The nanobody in this exercise covers an exposed strand of a BON domain-containing protein from Pseudomonadota, along with parts of the neighbouring strands and a nearby helix. The surface mixes hydrophobic side chains with both acidic and basic ones. Every structure and binding outcome here is computed, not measured.

Target sequence: MDYFKNESEVMIIKGQNHDLNIENRLDRVSLYGSVDITHDQEGLAQALRLKRVVDGMVSALSEEQGRGMLPDKVAPAMGNE

Starting nanobody: EVQLVESGGGVVQPGGSLRLSCAASGFSLGDYDMSWVRQAPGKGPEWVSSIDKDGGIEYYADSVKGRFTISRDNSKNTLYLQMNSLRPEDTALYYCAREIGPGEILLDKSSQGTLVTVSS

Folding the sequences together gives this model.
Amino acid sequence: MDYFKNESEVMIIKGQNHDLNIENRLDRVSLYGSVDITHDQEGLAQALRLKRVVDGMVSALSEEQGRGMLPDKVAPAMGNE
Amino acid sequence: EVQLVESGGGVVQPGGSLRLSCAASGFSLGDYDMSWVRQAPGKGPEWVSSIDKDGGIEYYADSVKGRFTISRDNSKNTLYLQMNSLRPEDTALYYCAREIGPGEILLDKSSQGTLVTVSS
Repeated sequence: MDYFKNESEVMIIKGQNHDLNIENRLDRVSLYGSVDITHDQEGLAQALRLKRVVDGMVSALSEEQGRGMLPDKVAPAMGNE
Repeated sequence: EVQLVESGGGVVQPGGSLRLSCAASGFSLGDYDMSWVRQAPGKGPEWVSSIDKDGGIEYYADSVKGRFTISRDNSKNTLYLQMNSLRPEDTALYYCAREIGPGEILLDKSSQGTLVTVSS
């Protein structure tokens, strides 16, 4: 996923009972749903997938910060207000 | 010889469903992240969906999220795309492909694709 660079990518991390949805946007990445990190080899694999996703977001944000392109705060997501 | 053979396309009405298959030979499907790409008449290739080699993460274009489901069966060396709630804009020739890096898709010249036509 090209974090914060498009609004066209969705990632789904598959769990045993539930999934974690990750939606790319230009001003945010939205994570919603749930996954279990079980105390077994499959749980380790899942934790490593989550780590790769978070590390990717941190890398993208850090790159923008280093360029002076990272705003302090974006506007809240628009809902029915 | 590396081959990818797509099948399962056809003509369906809007709102219909199809299941595409991609049979791989000459390599182990489990060694690669795999993708579905489509090409509508008169347009360039459009990425649709990908799945990582262990199936733990699925990726979708926003336009197909919630309607399409990618899956793999490494024991049958086969990739699948379940397409539900089909729309006329889904009309295209669908190809499967190996990913060779982040966002890099290897188009197999021996692949012919499978045609999906959605018309009322």

Residues are numbered sequentially along each chain, not by an antibody scheme. Binder Gly56, Glu58, Tyr60 and Asp62 form backbone hydrogen bonds with target Lys14, Ile12, Val10 and Ser8, respectively, like adjacent strands in a sheet. Each step makes changes to the parent sequence, the best binder so far.

## Step 1: G30S and I57T

Binder Gly30 has no steady partner, while Ile57 rests against target Met11, Ile13 and Arg49. Predicted affinity falls, and the changes are dropped. Ser30 adds no contact, and Thr57 reaches only Met11, so the smaller, more polar side chain probably covers this patch less well.

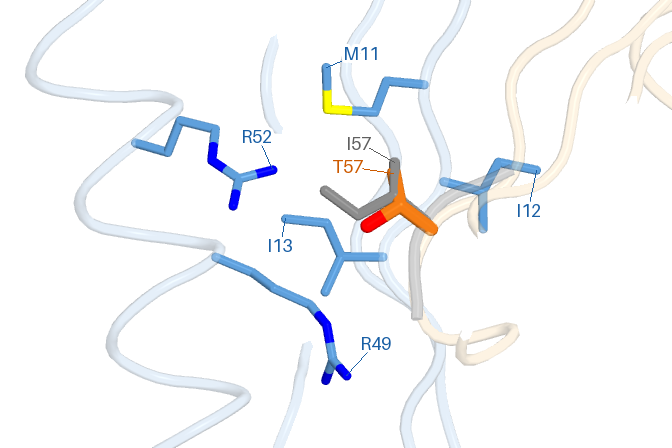
I57T, with the old side chain gray, the new one orange, and target residues including Met11, Ile13 and Arg49 blue. Dashes in these pictures mark polar contacts in a single prediction; a bond that most other predictions lack is treated as absent in the text.

## Step 2: G56Y and E104D

Binder Gly56 offers only its backbone bond to target Lys14, and Glu104 has no lasting contact. Predicted binding is about the same, so the parent sequence stays. Tyr56 keeps that bond, hydrogen-bonds to target Glu42 and leans on Arg49, but binder Ile57 loses target Ile13. Gain and loss may cancel.

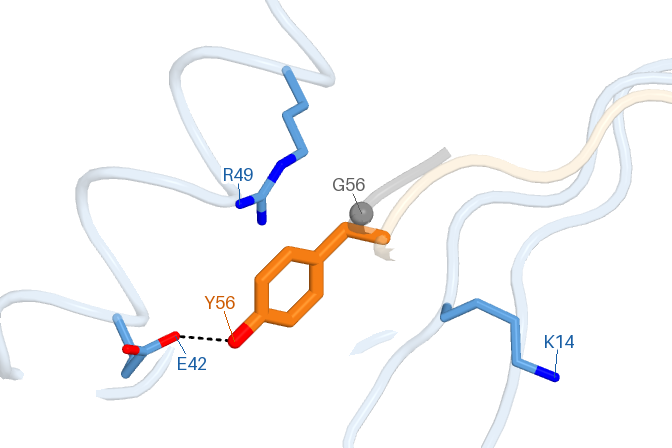
G56Y beside target Lys14, Glu42 and Arg49.

## Step 3: D54T and Y59A

Binder Asp54 forms a salt bridge with target Arg49, and Tyr59 touches target Met11. Modelled affinity holds level, and neither change is kept. Thr54 hydrogen-bonds to Arg49 and Ala59 still reaches Met11, while other contacts come and go. Neither original side chain appears essential.

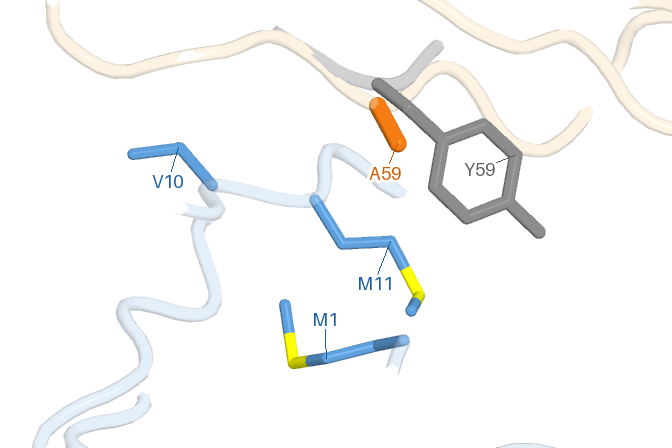
Y59A near target Met1, Val10 and Met11.

## Step 4: S28T, D52N, K53G and P102E

Of these binder residues, only Asp52 even grazes the target, at Arg52. The variant is less likely to bind, by the model, and is discarded. None of the new residues engages the target, and binder Ile57 loses target Ile13. Removing an acid near an arginine may contribute.

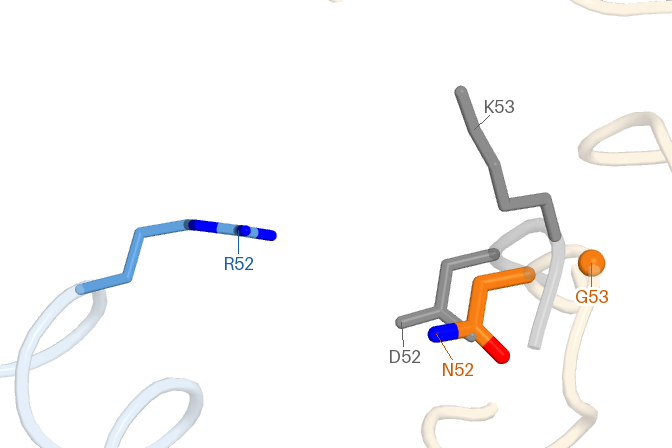
D52N and K53G near target Arg52.

## Step 5: G103Y and I105K

Neither Gly103 nor Ile105 of the binder has a steady target contact. The pair is predicted to boost binding and enters the parent sequence. Lys105 forms a salt bridge with target Glu9, and binder Glu104 bonds to the backbone of target Met1. Tyr103 has no stable partner, so charge pairing is a plausible, though unisolated, explanation.

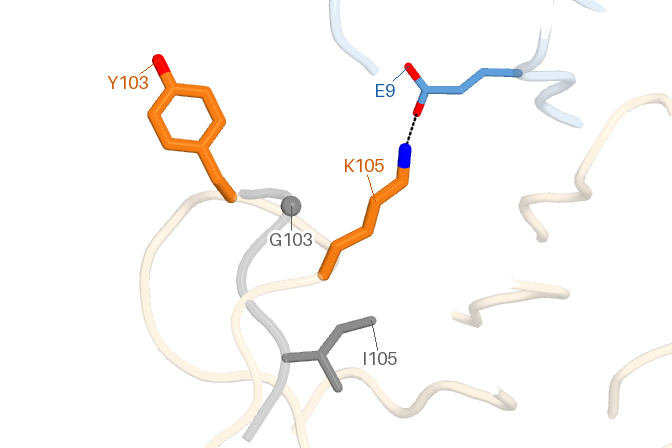
I105K and G103Y by target Glu9, with the old binder laid onto the new pose.

## Step 6: D33Y, G56Y, I57E and L106R

Binder Gly56 bonds to target Lys14, Ile57 covers target Met11, Ile13 and Arg49, and Asp33 and Leu106 are unengaged. Predicted affinity rises, and all four changes carry forward.

Glu57 still lies against Met11 and Arg49 and adds a salt bridge to target Arg52. Binder Tyr56 leans on Arg49 and Tyr103 meets target Met1, while Tyr33 and Arg106 find no partner. Binder Asp52 and Asp54 lose their salt bridges, and Glu104 its hydrogen bond. Glutamate may suit position 57 because its carbon stem can pack while its tip pairs with arginine, though credit belongs to the set.

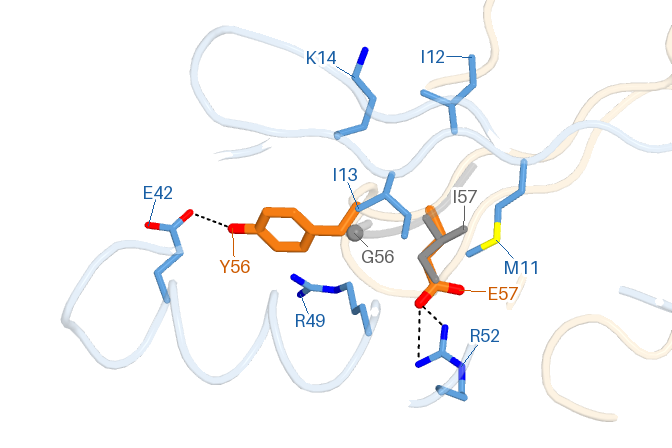
I57E and G56Y among target Met11, Lys14, Arg49 and Arg52.

## Step 7: Y33D and Y103R

Binder Tyr33 has no steady contact, whereas Tyr103 now touches target Met1 and Glu9 and hydrogen-bonds to the latter. These changes are predicted to diminish binding and are dropped. Neither new residue holds the target, even with Glu9 near the arginine. Either change could be responsible.

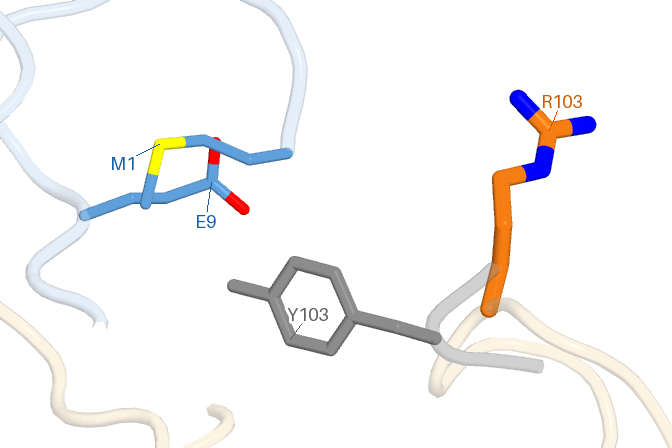
Y103R near target Met1 and Glu9.

## Step 8: E57T and Y103G

Binder Glu57 engages target Met11, Arg49 and Arg52, and Tyr103 meets target Met1 and Glu9. Computed affinity falls, so the parent sequence stands. Thr57 retains only Met11 and Gly103 retains nothing. Binder Asp54 regains its bridge to Arg49, apparently too little compensation.

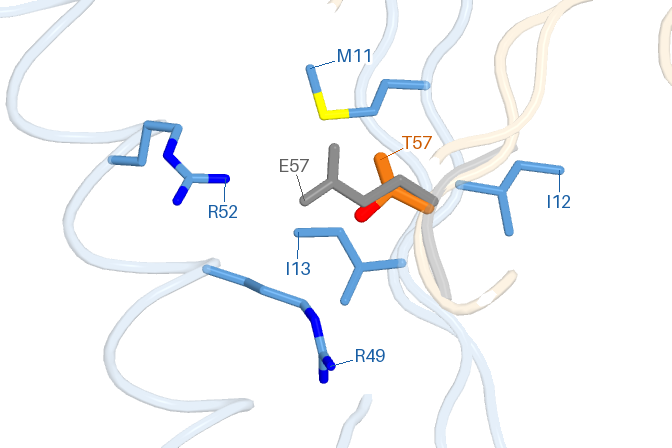
E57T facing target Met11, Arg49 and Arg52.

## Step 9: Y33F, Y56W, E58Q and K105H

Binder Tyr56 contacts target Lys14 and Arg49, Glu58 contacts target Ile12 and Lys14, Lys105 pairs with target Glu9, and Tyr33 is unengaged. By the model, this variant is less likely to bind, and it is set aside. Trp56 and Gln58 preserve their partners, Trp56 adds target Gly15, and Phe33 stays unengaged. However, His105 offers Glu9 only a hydrogen bond, and binder Tyr103 leaves target Met1, which may outweigh the extra packing.

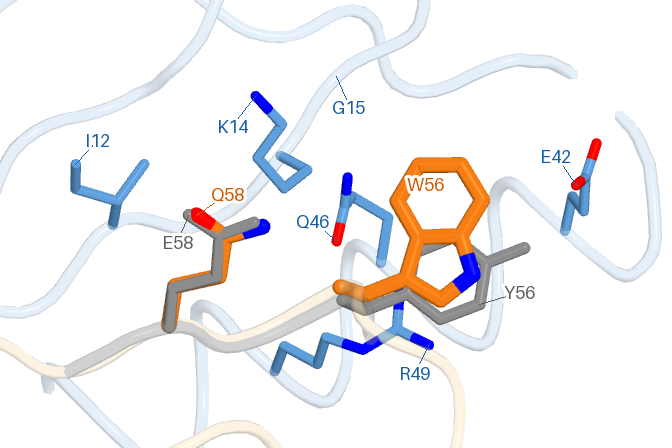
Y56W and E58Q beside target Ile12, Lys14, Gly15 and Arg49.

## Step 10: Y103V and K105R

Binder Tyr103 and Lys105 both hold target Glu9, and the tyrosine also touches target Met1. Predicted affinity is essentially unchanged, and the parent sequence is retained. Val103 has no steady contact and Arg105 merely brushes Glu9. The contacts do not explain why these losses are tolerated.

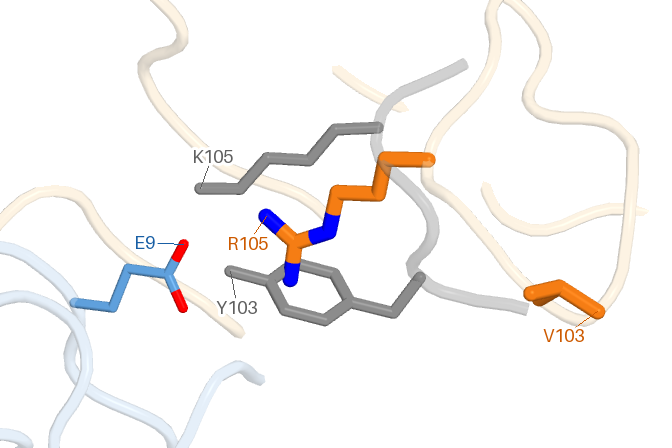
Y103V and K105R by target Glu9, with the old binder laid onto the new pose.

## Step 11: Y56K and Y103N

Binder Tyr56 meets target Lys14 and Arg49, and Tyr103 meets target Met1 and Glu9. Replacing both is predicted to diminish binding, so the tyrosines stay. Lys56 keeps the same partners, Asn103 has none, and binder Asp54 again bridges to Arg49. A positive charge against that arginine may be unfavorable.

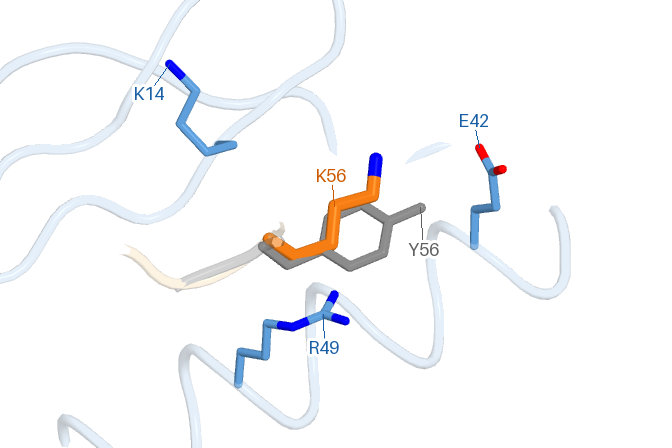
Y56K beside target Lys14, Glu42 and Arg49.

## Step 12: Y56D, E57I, E58T and K105I

Binder residues 56 to 58 grip the target's strand and helix, and Lys105 pairs with target Glu9. Modelled affinity falls sharply, and the variant is rejected. The nanobody docks differently: positions 56 to 58 let go, while Ile105 bonds to the backbone of target Ile12 and lies against Ile12 and Lys14. Too much support for the original pose has probably gone at once.

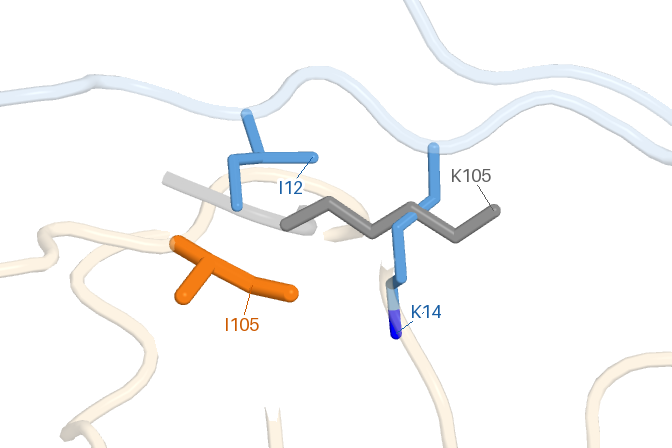
K105I by target Ile12 and Lys14, with the old binder laid onto the new pose.

## Step 13: Y56L, E57W, Y59L and Y103N

Binder Tyr56, Glu57 and Tyr59 together cover target Met11, Lys14, Arg49 and Arg52, while Tyr103 covers target Met1 and Glu9. The result is far less likely to bind, by the model, and is dropped. No reliable pose emerges, so new contacts cannot be read. Tryptophan may be too bulky for position 57.

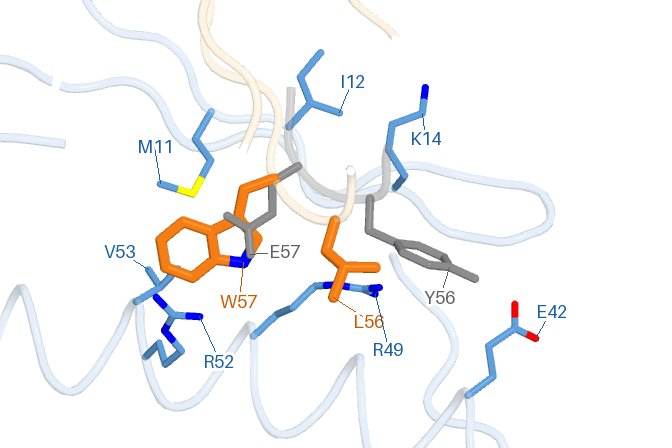
E57W and Y56L with target Met11, Lys14, Arg49 and Arg52.

## Step 14: E57Y and Y59V

Binder Glu57 and Tyr59 share target Met11, and Glu57 also holds target Arg49 and Arg52. Predicted affinity falls steeply, leaving the parent sequence in place. Again the model cannot place the nanobody with confidence. Since alanine is tolerated at 59 in step 3, the large, uncharged ring at 57 is the likelier cause.

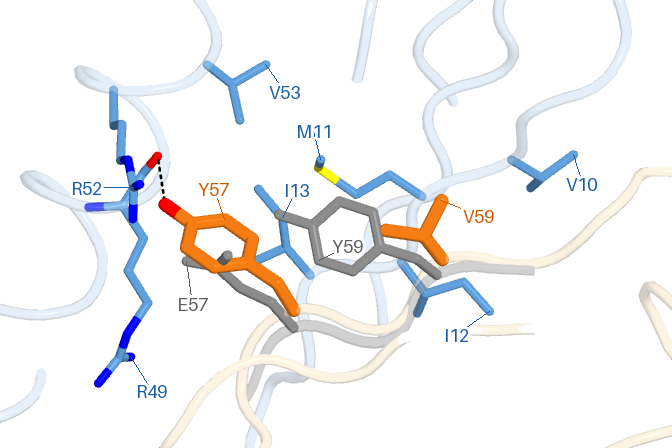
E57Y and Y59V with target Met11, Arg49 and Arg52.

## Step 15: L29F and P102E

Neither Leu29 nor Pro102 of the binder steadily touches the target. The variant is more likely to bind, by the model, and becomes the parent sequence. Phe29 and Glu102 also lack target partners, so direct contacts do not explain the gain. An effect on loop shape is possible.

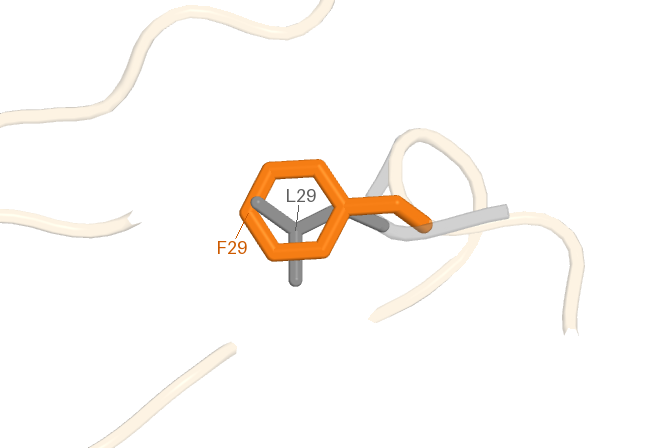
L29F, with no target residue close enough to draw.

## Step 16: Y56W, E57V, E58I and K105H

Binder Tyr56 now hydrogen-bonds to target Glu42, while Glu57, Glu58 and Lys105 form salt bridges with target Arg52, Lys14 and Glu9, respectively. The changes are predicted to diminish binding greatly and are discarded. Backbone bonds and much of the packing survive, but the Glu42 bond and those bridges vanish. His105 only hydrogen-bonds to Glu9, which binder Tyr103 releases. Packing seems a poor substitute for these polar pairings.

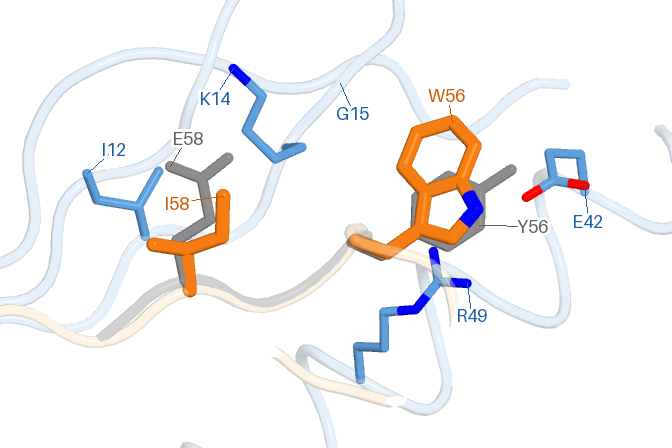
Y56W and E58I near target Ile12, Lys14, Glu42 and Arg49.

## Step 17: Y56G, E57I, Y103G and K105I

Binder Tyr56 and Glu57 reach the target's helix at Glu42, Arg49 and Arg52, and Tyr103 and Lys105 hold target Glu9. With all four reverted, computed affinity falls a long way, and the parent sequence stands. Gly56 keeps its backbone bond, Ile57 touches target Met11 and Arg49, and positions 103 and 105 disengage. Weakening both regions probably outweighs binder Asp54's restored bridge to Arg49.

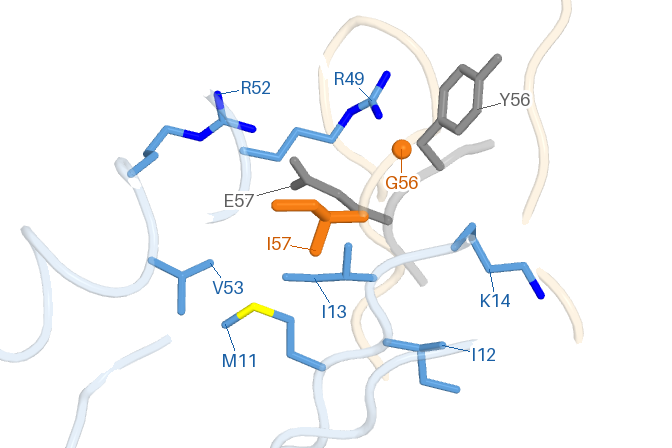
E57I and Y56G among target Met11, Lys14, Arg49 and Arg52.

## What the predictions favor

The best design comes from step 15 and carries L29F, D33Y, G56Y, I57E, P102E, G103Y, I105K and L106R. Its interface is confidently modelled, and it is predicted to bind far better than the start.

Final sequence: EVQLVESGGGVVQPGGSLRLSCAASGFSFGDYYMSWVRQAPGKGPEWVSSIDKDGYEEYYADSVKGRFTISRDNSKNTLYLQMNSLRPEDTALYYCAREIGEYEKRLDKSSQGTLVTVSS

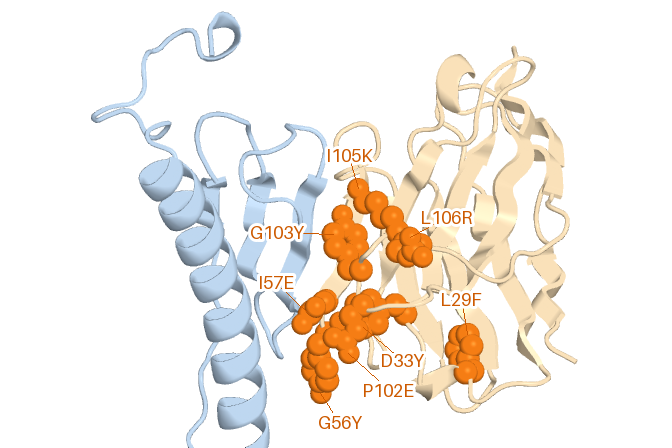
The final complex, with the target pale blue, the binder pale orange and side chains that differ from the start as orange spheres.

The predictions favor a binder whose backbone at positions 56, 58, 60 and 62 pairs with the target from Ser8 to Lys14, surrounded by complementary charges. Binder Glu57 faces target Arg52, Glu58 faces target Lys14, and Lys105 faces target Glu9. Binder Asp62 and Lys65 pair with target Arg25 and Glu23, though neither is varied here.

Tyrosine suits binder position 56, combining packing with a hydrogen bond, although it shows no predicted gain in step 2. Tyr103 plays a similar part, yet valine is tolerated there alongside Arg105. Position 59 can apparently be small.

The predictions argue against threonine or large aromatics at 57, and against trading several charged contacts for hydrophobic ones. Lysine at 56 and histidine or isoleucine at 105 are also suspect. Because every step combines changes, each of these preferences remains an inference.